Scientist: The target is nodulation protein NolA, possibly a single domain of it: MDDERPELLTIGRLAHRTGLSVRTLRFWSDEGAVPPVARSAGGYRLYDAESVARVELVRTLRELGLGLDDVCRVLSGRTTVAEVADAHVAALDAQIRSLKVSRAVLSTVAKRGSTVEETALMNRLARLSAAERKQIIDEFKEEVFGGLGDPRLRDRMRTFSIELADDPTPEQVDAWIELAELVRDPGFRARLRTWMELNTPVPGQGLPRGASIWWARQIVQTVAEVRKGGVAPEGPTAAEVLSELFGDADRAAVLRSLEAGIEAGAENYRRLVARVRGQESSPDATEELEWLARALRAAGQV

The starting design is a 78-residue minibinder: SSEEEDEKNIQRILDLVEKGDDDNIEEIVELYKKILPRNKKAAMDILAYIFLRMFAYGSNPFSVRVFDLLLEELKKSQ

Structure prediction before any mutation:
């Protein structure tokens, strides 16, 4: 039986054995992650079989993205792998969130053909804190809803919030960007307030004339069926449909309410809110509402 | 008084709507049926509130179901 001493490896042989570059191993050796076990008579660094195992461990931790300082702390017993892994997972989660935001912004920019200035605004809106998002929504809510209807109902409208989830999907981030841009626009706020006033009960007066939008789901369904049949809004069949839908209601008031909602982009707003919340919304009724407005206009003097 | 009872029932409906619990839908409809014959204006105001909430804050299956059931009750009273 030969008395076998552990074979010592040069850094070149260590590199060949482990599949790493000499430069990488020299750096790890200099940082203390893989110290040599001896030096040759010529001063060359020498490593043993335990060094090979240590290189494999350092490589594993580095491949997972751990910094060399953290690797050295683990190897010296100053921390545990579990503690460093926990901190690194948190850092990875933050990076993933930031990448999801970047993807959402860039996706929106590509769809719209946005300018540089618009892109900067979208990125800023997408990266707002929960408190900053809440402030934007609260200012909008107060301007549009703060003076509407019965005070008791109005106060309850104020307590409801539009919140983006803590870990939103890219689609929710896209919707938030669009919603935030929309609700910050003074023109939109004014048009939506006008539309809401036309459709909100007034104390002592009840429902405003033309508030038929309350039945919009049934009206929209009827209009959708009629449109499938190829009925033009300006014809006598459409006039019969209007008689069935509205009877003797004040059609001028209905038309004013409907046109105000179309001009405000009320359908777009409604669908954006649902998308921000990650909720299913009713189908886009824009075509049905526009058909209805054309029919009402054609039947009357406008 | 019946006016005080109606006010209490209106507030209860609004509270239950805000909770959004499907288990409360029957109670909402029962309370609405009590209000409707005595105070049609309040019954319509409740529908307006639910509609405005769905519009302003997004619809969900609960709010759509409640709105449809209350609208059916209103139509029956005519």
């Amino acid at each position: 039986m030969d008395d076998e001493r552990p074979e010592l490896l040069t850094i070149g042989r260590l590199a060949h054995r482990t599949g790493l570059s000499v430069r990488t191993l020299r750096f790890w050796s200099d940082e203390g992650a893989v110290p040599p076990v001896a030096r040759s008579a010529g001063g060359y660094r020498l490593y043993d079989a335990e060094s090979v195992a240590r290189v494999e461990l350092v490589r594993t931790l580095r491949e997972l993205g751990l910094g060399l300082d953290d690797v050295c702390r683990v190897l010296s017993g100053r921390t545990t792998v579990a503690e460093v892994a926990d901190a690194h997972v948190a850092a990875l989660d933050a990076q993933i969130r930031s990448l999801k935001v970047s993807r959402a912004v860039l996706s929106t920019v590509a769809k719209r053909g946005s300018t540089v200035e618009e892109t900067a605004l979208m990125n800023r809106l997408a990266r707002l804190s929960a408190a900053e998002r809440k402030q934007i929504i609260d200012e909008f809510k107060e301007e549009v809803f703060g003076g509407l209807g019965d005070p008791r109902l109005r106060d309850r409208m104020r307590t409801f919030s539009i919140e983006l989830a803590d870990d939103p999907t890219p689609e929710q981030v896209d919707a938030w960007i669009e919603l935030a841009e929309l609700v910050r626009d003074p023109g939109f706020r004014a048009r939506l307030r006008t539309w809401m006033e036309l459709n909100t009960p007034v104390p002592g007066q009840g429902l405003p004339r033309g508030a038929s939008i309350w039945w919009a789901r049934q009206i929209v369904q009827t209009v959708a069926e009629v449109r499938k049949g190829g009925v033009a809004p300006e014809g006598p069949t459409a006039a019969e449909v209007l008689s069935e839908l509205f009877g003797d209601a004040d059609r001028a008031a209905v038309l004013r309410s409907l046109e105000a909602g179309i001009e405000a982009g009320a359908e777009n707003y409604r669908r954006l809110v649902a998308r921000v919340r990650g909720q299913e919304s009713s189908p886009d009724a824009t075509e049905e509402l526009e058909w209805l407005a054309r029919a009402l206009r054609a039947a009357g003097q406008v | 008084s019946s006016e005080e009872e109606d006010e209490k029932n209106i507030q209860r409906i609004l509270d239950l709507v805000e909770k959004g619990d499907d288990d409360n839908i029957e109670e909402i409809v029962e309370l609405y049926k009590k209000i409707l014959p005595r105070n049609k204006k309040a019954a319509m105001d409740i529908l307006a509130y639910i509609f405005l909430r769905m519009f302003a804050y997004g619809s969900n299956p609960f709010s759509v179901r409640v709105f449809d059931l209350l609208l059916e009750e209103l139509k029956k009273s005519q």

How does it sit on the target?

Colleague: All structures and binding outcomes here are computed predictions, not experimental measurements. The binder's third helix lays Phe51, Leu52, Phe55 and Ala56 against a largely hydrophobic surface that includes target Phe145, Met157, Trp195 and Met196. On its first helix, Glu7 forms a salt bridge with target Arg152, while Asp15 and Glu18 pair with target Arg156. Its fourth helix reaches target Arg217 and Gln218.

Scientist: What does Glu7→Val do in the first helix?

Colleague: Predicted binding is about the same, so the baseline stays. Valine gives up the salt bridge to target Arg152 and finds no steady partner, and several third-helix contacts with target Trp214 disappear. That salt bridge seems dispensable.

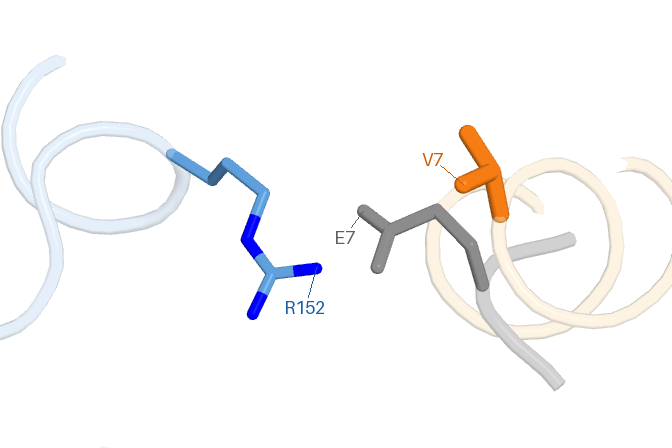
Glu7→Val beside target Arg152, with the old side chain gray, the new one orange and target residues blue. The close-ups each come from a single predicted structure, whose polar contacts are dashed; the description keeps to bonds found in a majority of the models.

Scientist: And Phe51→Met, in the third helix?

Colleague: The modelled interface holds roughly level, and the substitution is not kept. The ring lies against target Trp195, Ile213 and Trp214, whereas methionine meets target Asn199 and Trp215 in a shifted pose. The new contacts may offset those lost.

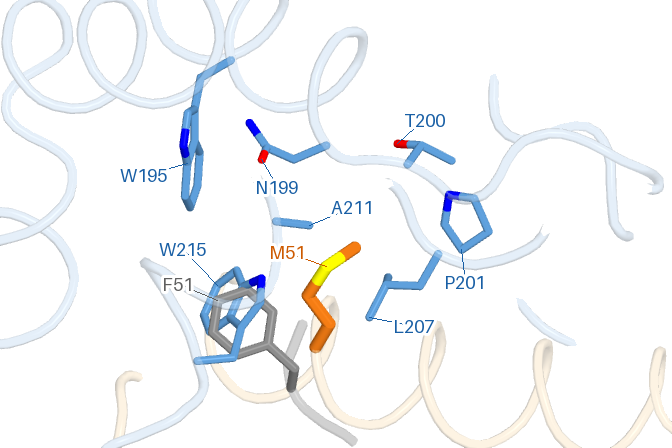
Phe51→Met among target residues including Trp195, Asn199 and Trp215.

Scientist: What about Ala56→Phe, further along that helix?

Colleague: This variant is predicted to bind far better and becomes the baseline. Alanine touches target Phe145 and makes a backbone hydrogen bond to target Tyr269. Phenylalanine keeps both and adds packing against target Phe140, Val144, Met157, Leu192, Trp195, Met196 and Tyr269. The ring appears to fill a hydrophobic pocket that a methyl group leaves mostly empty.

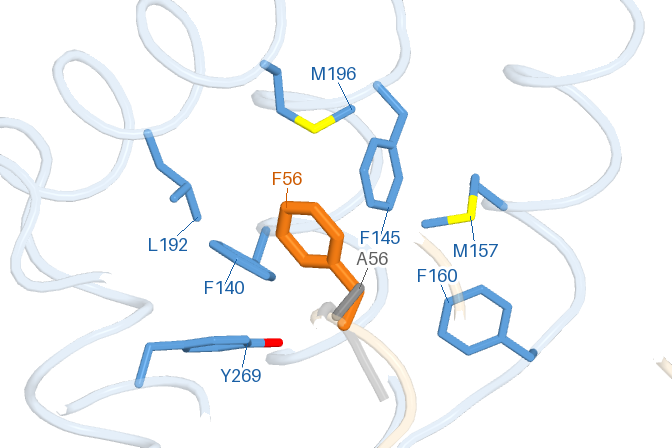
Ala56→Phe among target residues including Phe140, Phe145, Met157 and Tyr269.

Scientist: How does Met44→Gln fare, earlier in the same helix?

Colleague: It is predicted to weaken binding, so methionine stays. Methionine rests on target Leu207 and Trp214, while glutamine reaches only target Gly206. A polar amide is probably a poorer match for those greasy side chains.

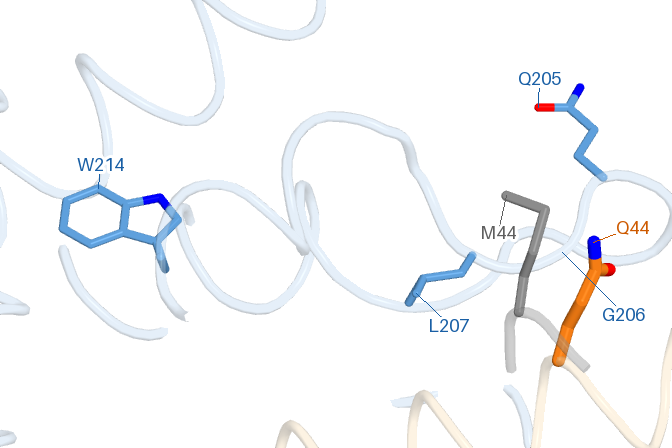
Met44→Gln near target Gly206, Leu207 and Trp214.

Scientist: What happens with Arg53→Trp, also in the third helix?

Colleague: Predicted binding hardly changes, and arginine is retained. Tryptophan packs against target Met157 and Phe160, which arginine only grazes. Contacts elsewhere are lost, including binder Ile10 with target Arg152, which may cancel any benefit.

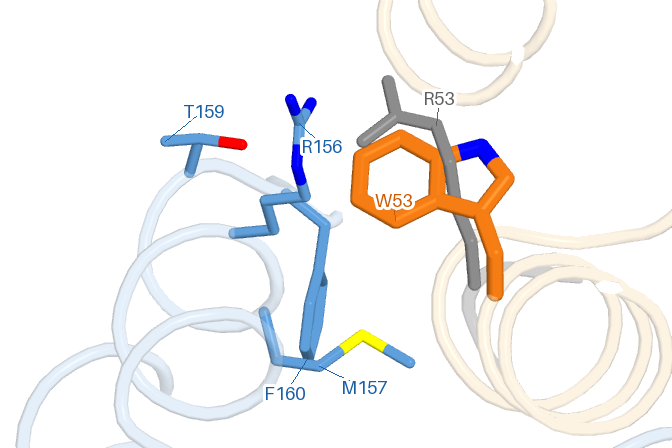
Arg53→Trp beside target Met157 and Phe160.

Scientist: Suppose Glu18→Lys in the first helix comes together with Arg53→Gln?

Colleague: The modelled interface deteriorates, and neither is adopted. Lysine trades glutamate's salt bridge to target Arg156 for a hydrogen bond to target Thr159 and packing on target Phe160. Glutamine settles against target Met157 and Phe160, while binder Gln11 and Tyr49 lose their contacts with target Arg156. Disturbing that arginine's partners is a plausible cause, but the two substitutions cannot be judged separately.

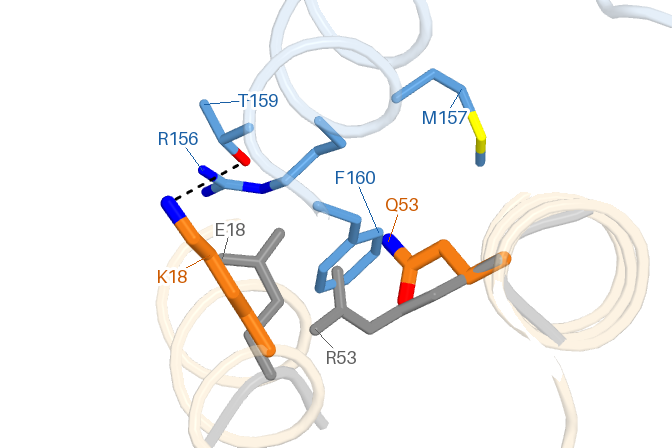
Glu18→Lys and Arg53→Gln with target Arg156, Met157, Thr159 and Phe160.

Scientist: What does Phe56→Leu do?

Colleague: It is predicted to diminish binding, so phenylalanine remains. Leucine touches target Phe145 and Met157 but misses the rest of the pocket and loses the backbone hydrogen bond to target Tyr269. Being hydrophobic is apparently not enough here, and the ring's size and shape seem to matter.

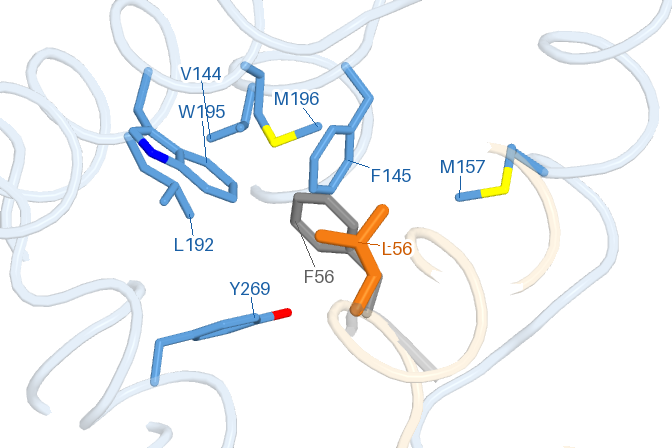
Phe56→Leu among target residues including Phe145, Met157 and Tyr269.

Scientist: And next door, Tyr57→Gly?

Colleague: That is predicted to strengthen binding, and it joins the baseline. Tyrosine's packing on target Phe160 and Ser161 goes, but the hydrogen bond to target Arg277 survives because it uses the binder's backbone. Binder Arg53 also gains a hydrogen bond to target Thr159. Removing the bulky ring may let its neighbours settle more comfortably.

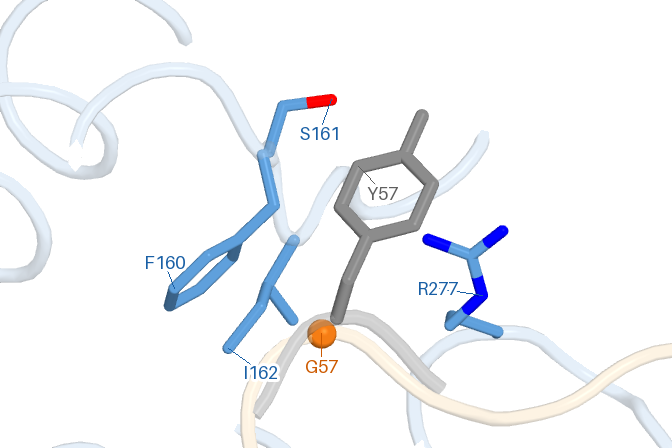
Tyr57→Gly near target Phe160, Ser161 and Arg277.

Scientist: Back in the first helix, what about Glu18→Met?

Colleague: The variant is predicted to bind worse and is set aside. Methionine still lies against target Arg156 but cannot form glutamate's salt bridge. Together with the lysine variant, this suggests that negative charge is useful at binder position 18.

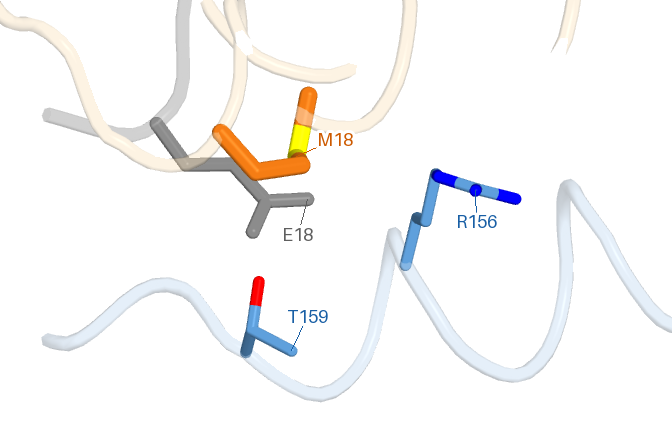
Glu18→Met beside target Arg156 and Thr159.

Scientist: How does Tyr49→Met turn out, midway along the third helix?

Colleague: Modelled binding is much the same, leaving the baseline as it is. Tyrosine contacts target Leu153, Arg156 and Met157, and methionine contacts target Arg152 and Leu153. This position seems to tolerate another sizeable side chain that can pack there.

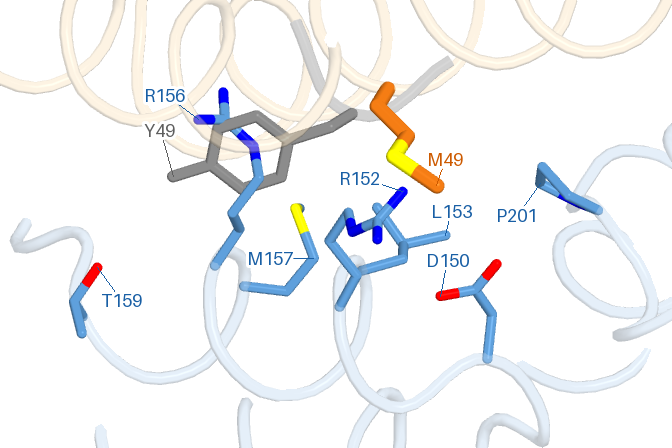
Tyr49→Met with target Arg152, Leu153, Arg156 and Met157.

Scientist: What comes of pairing Asp45→Tyr in the third helix with Leu71→Phe in the fourth?

Colleague: Together they are predicted to boost binding, and both enter the baseline. Aspartate touches only target Pro201. Tyrosine keeps that contact, packs against and hydrogen-bonds to target Asp150 and Arg152, and hydrogen-bonds to the backbone of target Leu153. Where leucine just brushes target Gln218, phenylalanine rests on both it and target Trp215. Each ring plausibly helps by reaching further, but neither substitution appears alone, so the credit cannot be divided.

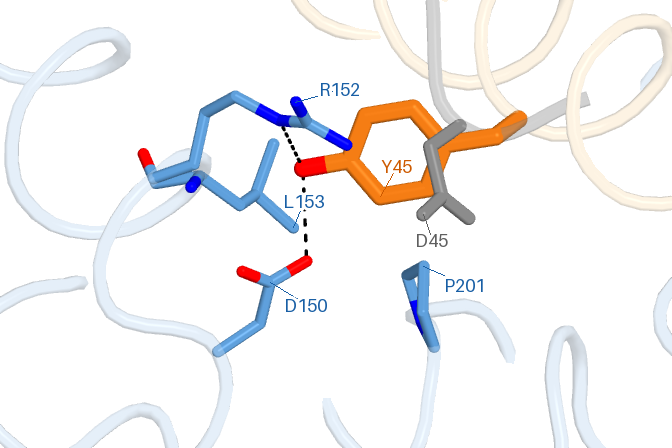
Asp45→Tyr with target Asp150, Arg152, Leu153 and Pro201.

Scientist: And Leu14→Asn, in the first helix?

Colleague: Binding is predicted to weaken, so leucine is kept. Leucine lies against target Arg152 and Arg156. Asparagine contacts only the latter, and binder Tyr45 also stops packing on the former. Arginine has a nonpolar stem beneath its charged tip, which leucine probably covers better.

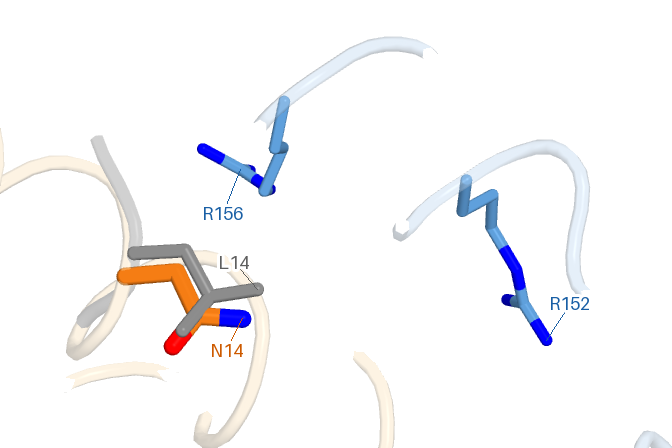
Leu14→Asn beside target Arg152 and Arg156.

Scientist: What about Gln11→Glu, one turn away?

Colleague: Predicted binding is essentially unchanged, and glutamine stays. Its hydrogen bond to target Arg156 gives way to salt bridges with target Arg152 and Arg156. Both arginines already have acidic partners, so another may add little.

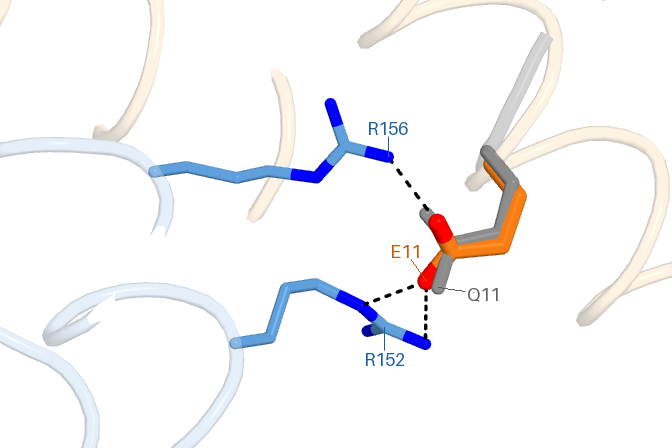
Gln11→Glu beside target Arg152 and Arg156.

Scientist: How do Asp15→Tyr in the first helix and Phe56→Val in the third fare together?

Colleague: The modelled interface deteriorates sharply, and both are dropped. Tyrosine loses aspartate's salt bridge to target Arg156 and makes no lasting contact. Valine still touches target Phe145, Met157 and Phe160 but falls short of target Phe140, Val144, Leu192 and Met196. An underfilled pocket would agree with the Phe56→Leu result, although the lost salt bridge could contribute too.

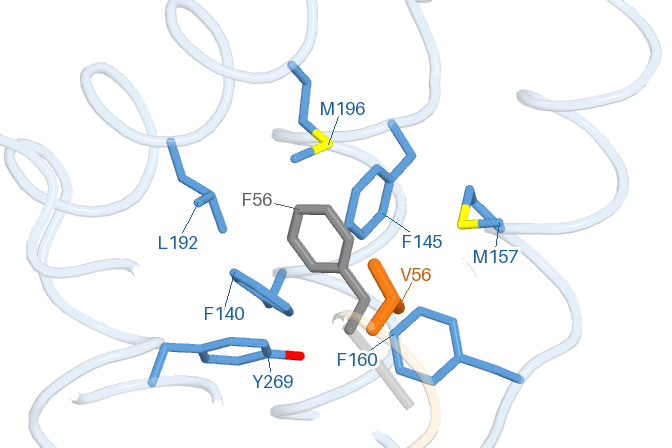
Phe56→Val among target residues including Phe140, Phe145, Met157 and Leu192.

Scientist: What does Gly58→Leu do, in the loop after the third helix?

Colleague: It is predicted to diminish binding, so glycine remains. Glycine skims target Val273 and Arg277, while leucine leans on target Phe160. Binder Arg53 loses its hydrogen bonds to target Thr159 and the backbone of target Arg156, so the added bulk may unsettle that arrangement.

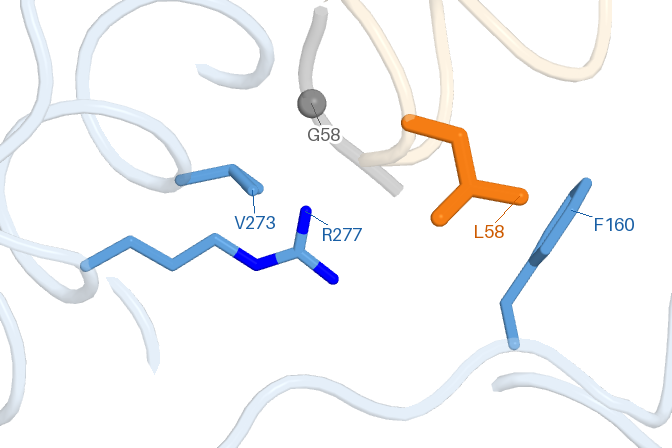
Gly58→Leu near target Phe160, Val273 and Arg277.

Scientist: And Phe55→Ile with Phe56→Lys, side by side in the third helix?

Colleague: This variant is predicted to bind far worse and is not kept. It cannot be placed reliably on the target, so its contacts are unknown. In the baseline, binder Phe55 sits against target Trp195, Ala266, Tyr269 and Arg270, and binder Phe56 fills the pocket. Burying a charge there is likely costly, but losing the neighbouring ring may also matter.

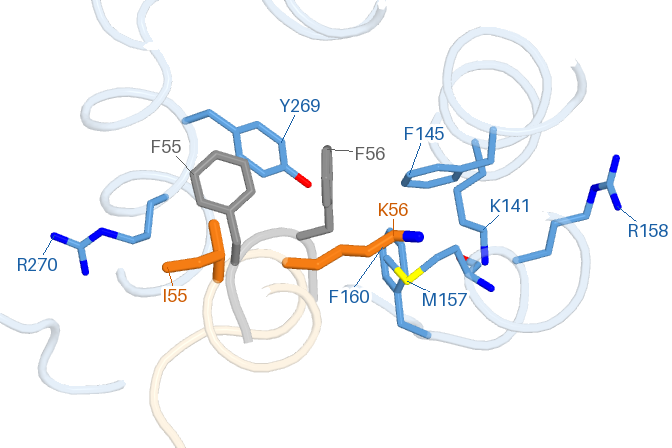
Phe55→Ile and Phe56→Lys laid onto the earlier design's pose, near target Phe145, Met157, Tyr269 and Arg270.

Scientist: Which design comes out best overall?

Colleague: The one carrying Ala56→Phe, Tyr57→Gly, Asp45→Tyr and Leu71→Phe. It is predicted to bind far better than the start, with a confidently modelled interface.

Its sequence is: SSEEEDEKNIQRILDLVEKGDDDNIEEIVELYKKILPRNKKAAMYILAYIFLRMFFGGSNPFSVRVFDLLFEELKKSQ

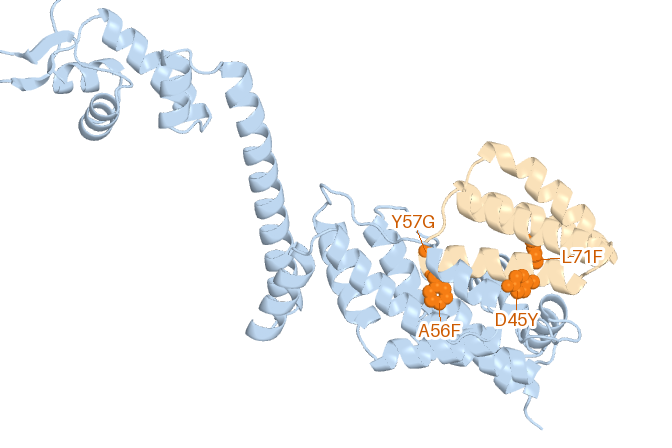
The whole final complex, with the target pale blue, the binder pale orange and side chains that differ from the start as orange spheres.

Scientist: So what does this target want from a binder?

Colleague: Above all, the predictions favor a large aromatic side chain at binder position 56, in the pocket around target Phe145, Met157 and Met196, with binder Leu52 and Phe55 packed alongside. They favor glycine at binder positions 57 and 58, and nonpolar side chains at 14 and 44. Target Arg156 is best served by keeping its acidic partners, with clearer evidence for binder Glu18 than for Asp15. Binder Tyr45 and Phe71 are favored as a pair, adding hydrogen bonds and aromatic packing.

Binder positions 7, 11, 49, 51 and 53 each tolerate the single substitution tried, without a predicted gain. The predictions argue against a smaller or charged residue at 56, bulk just after it, polar amides at 14 or 44, and removing the negative charge at 18.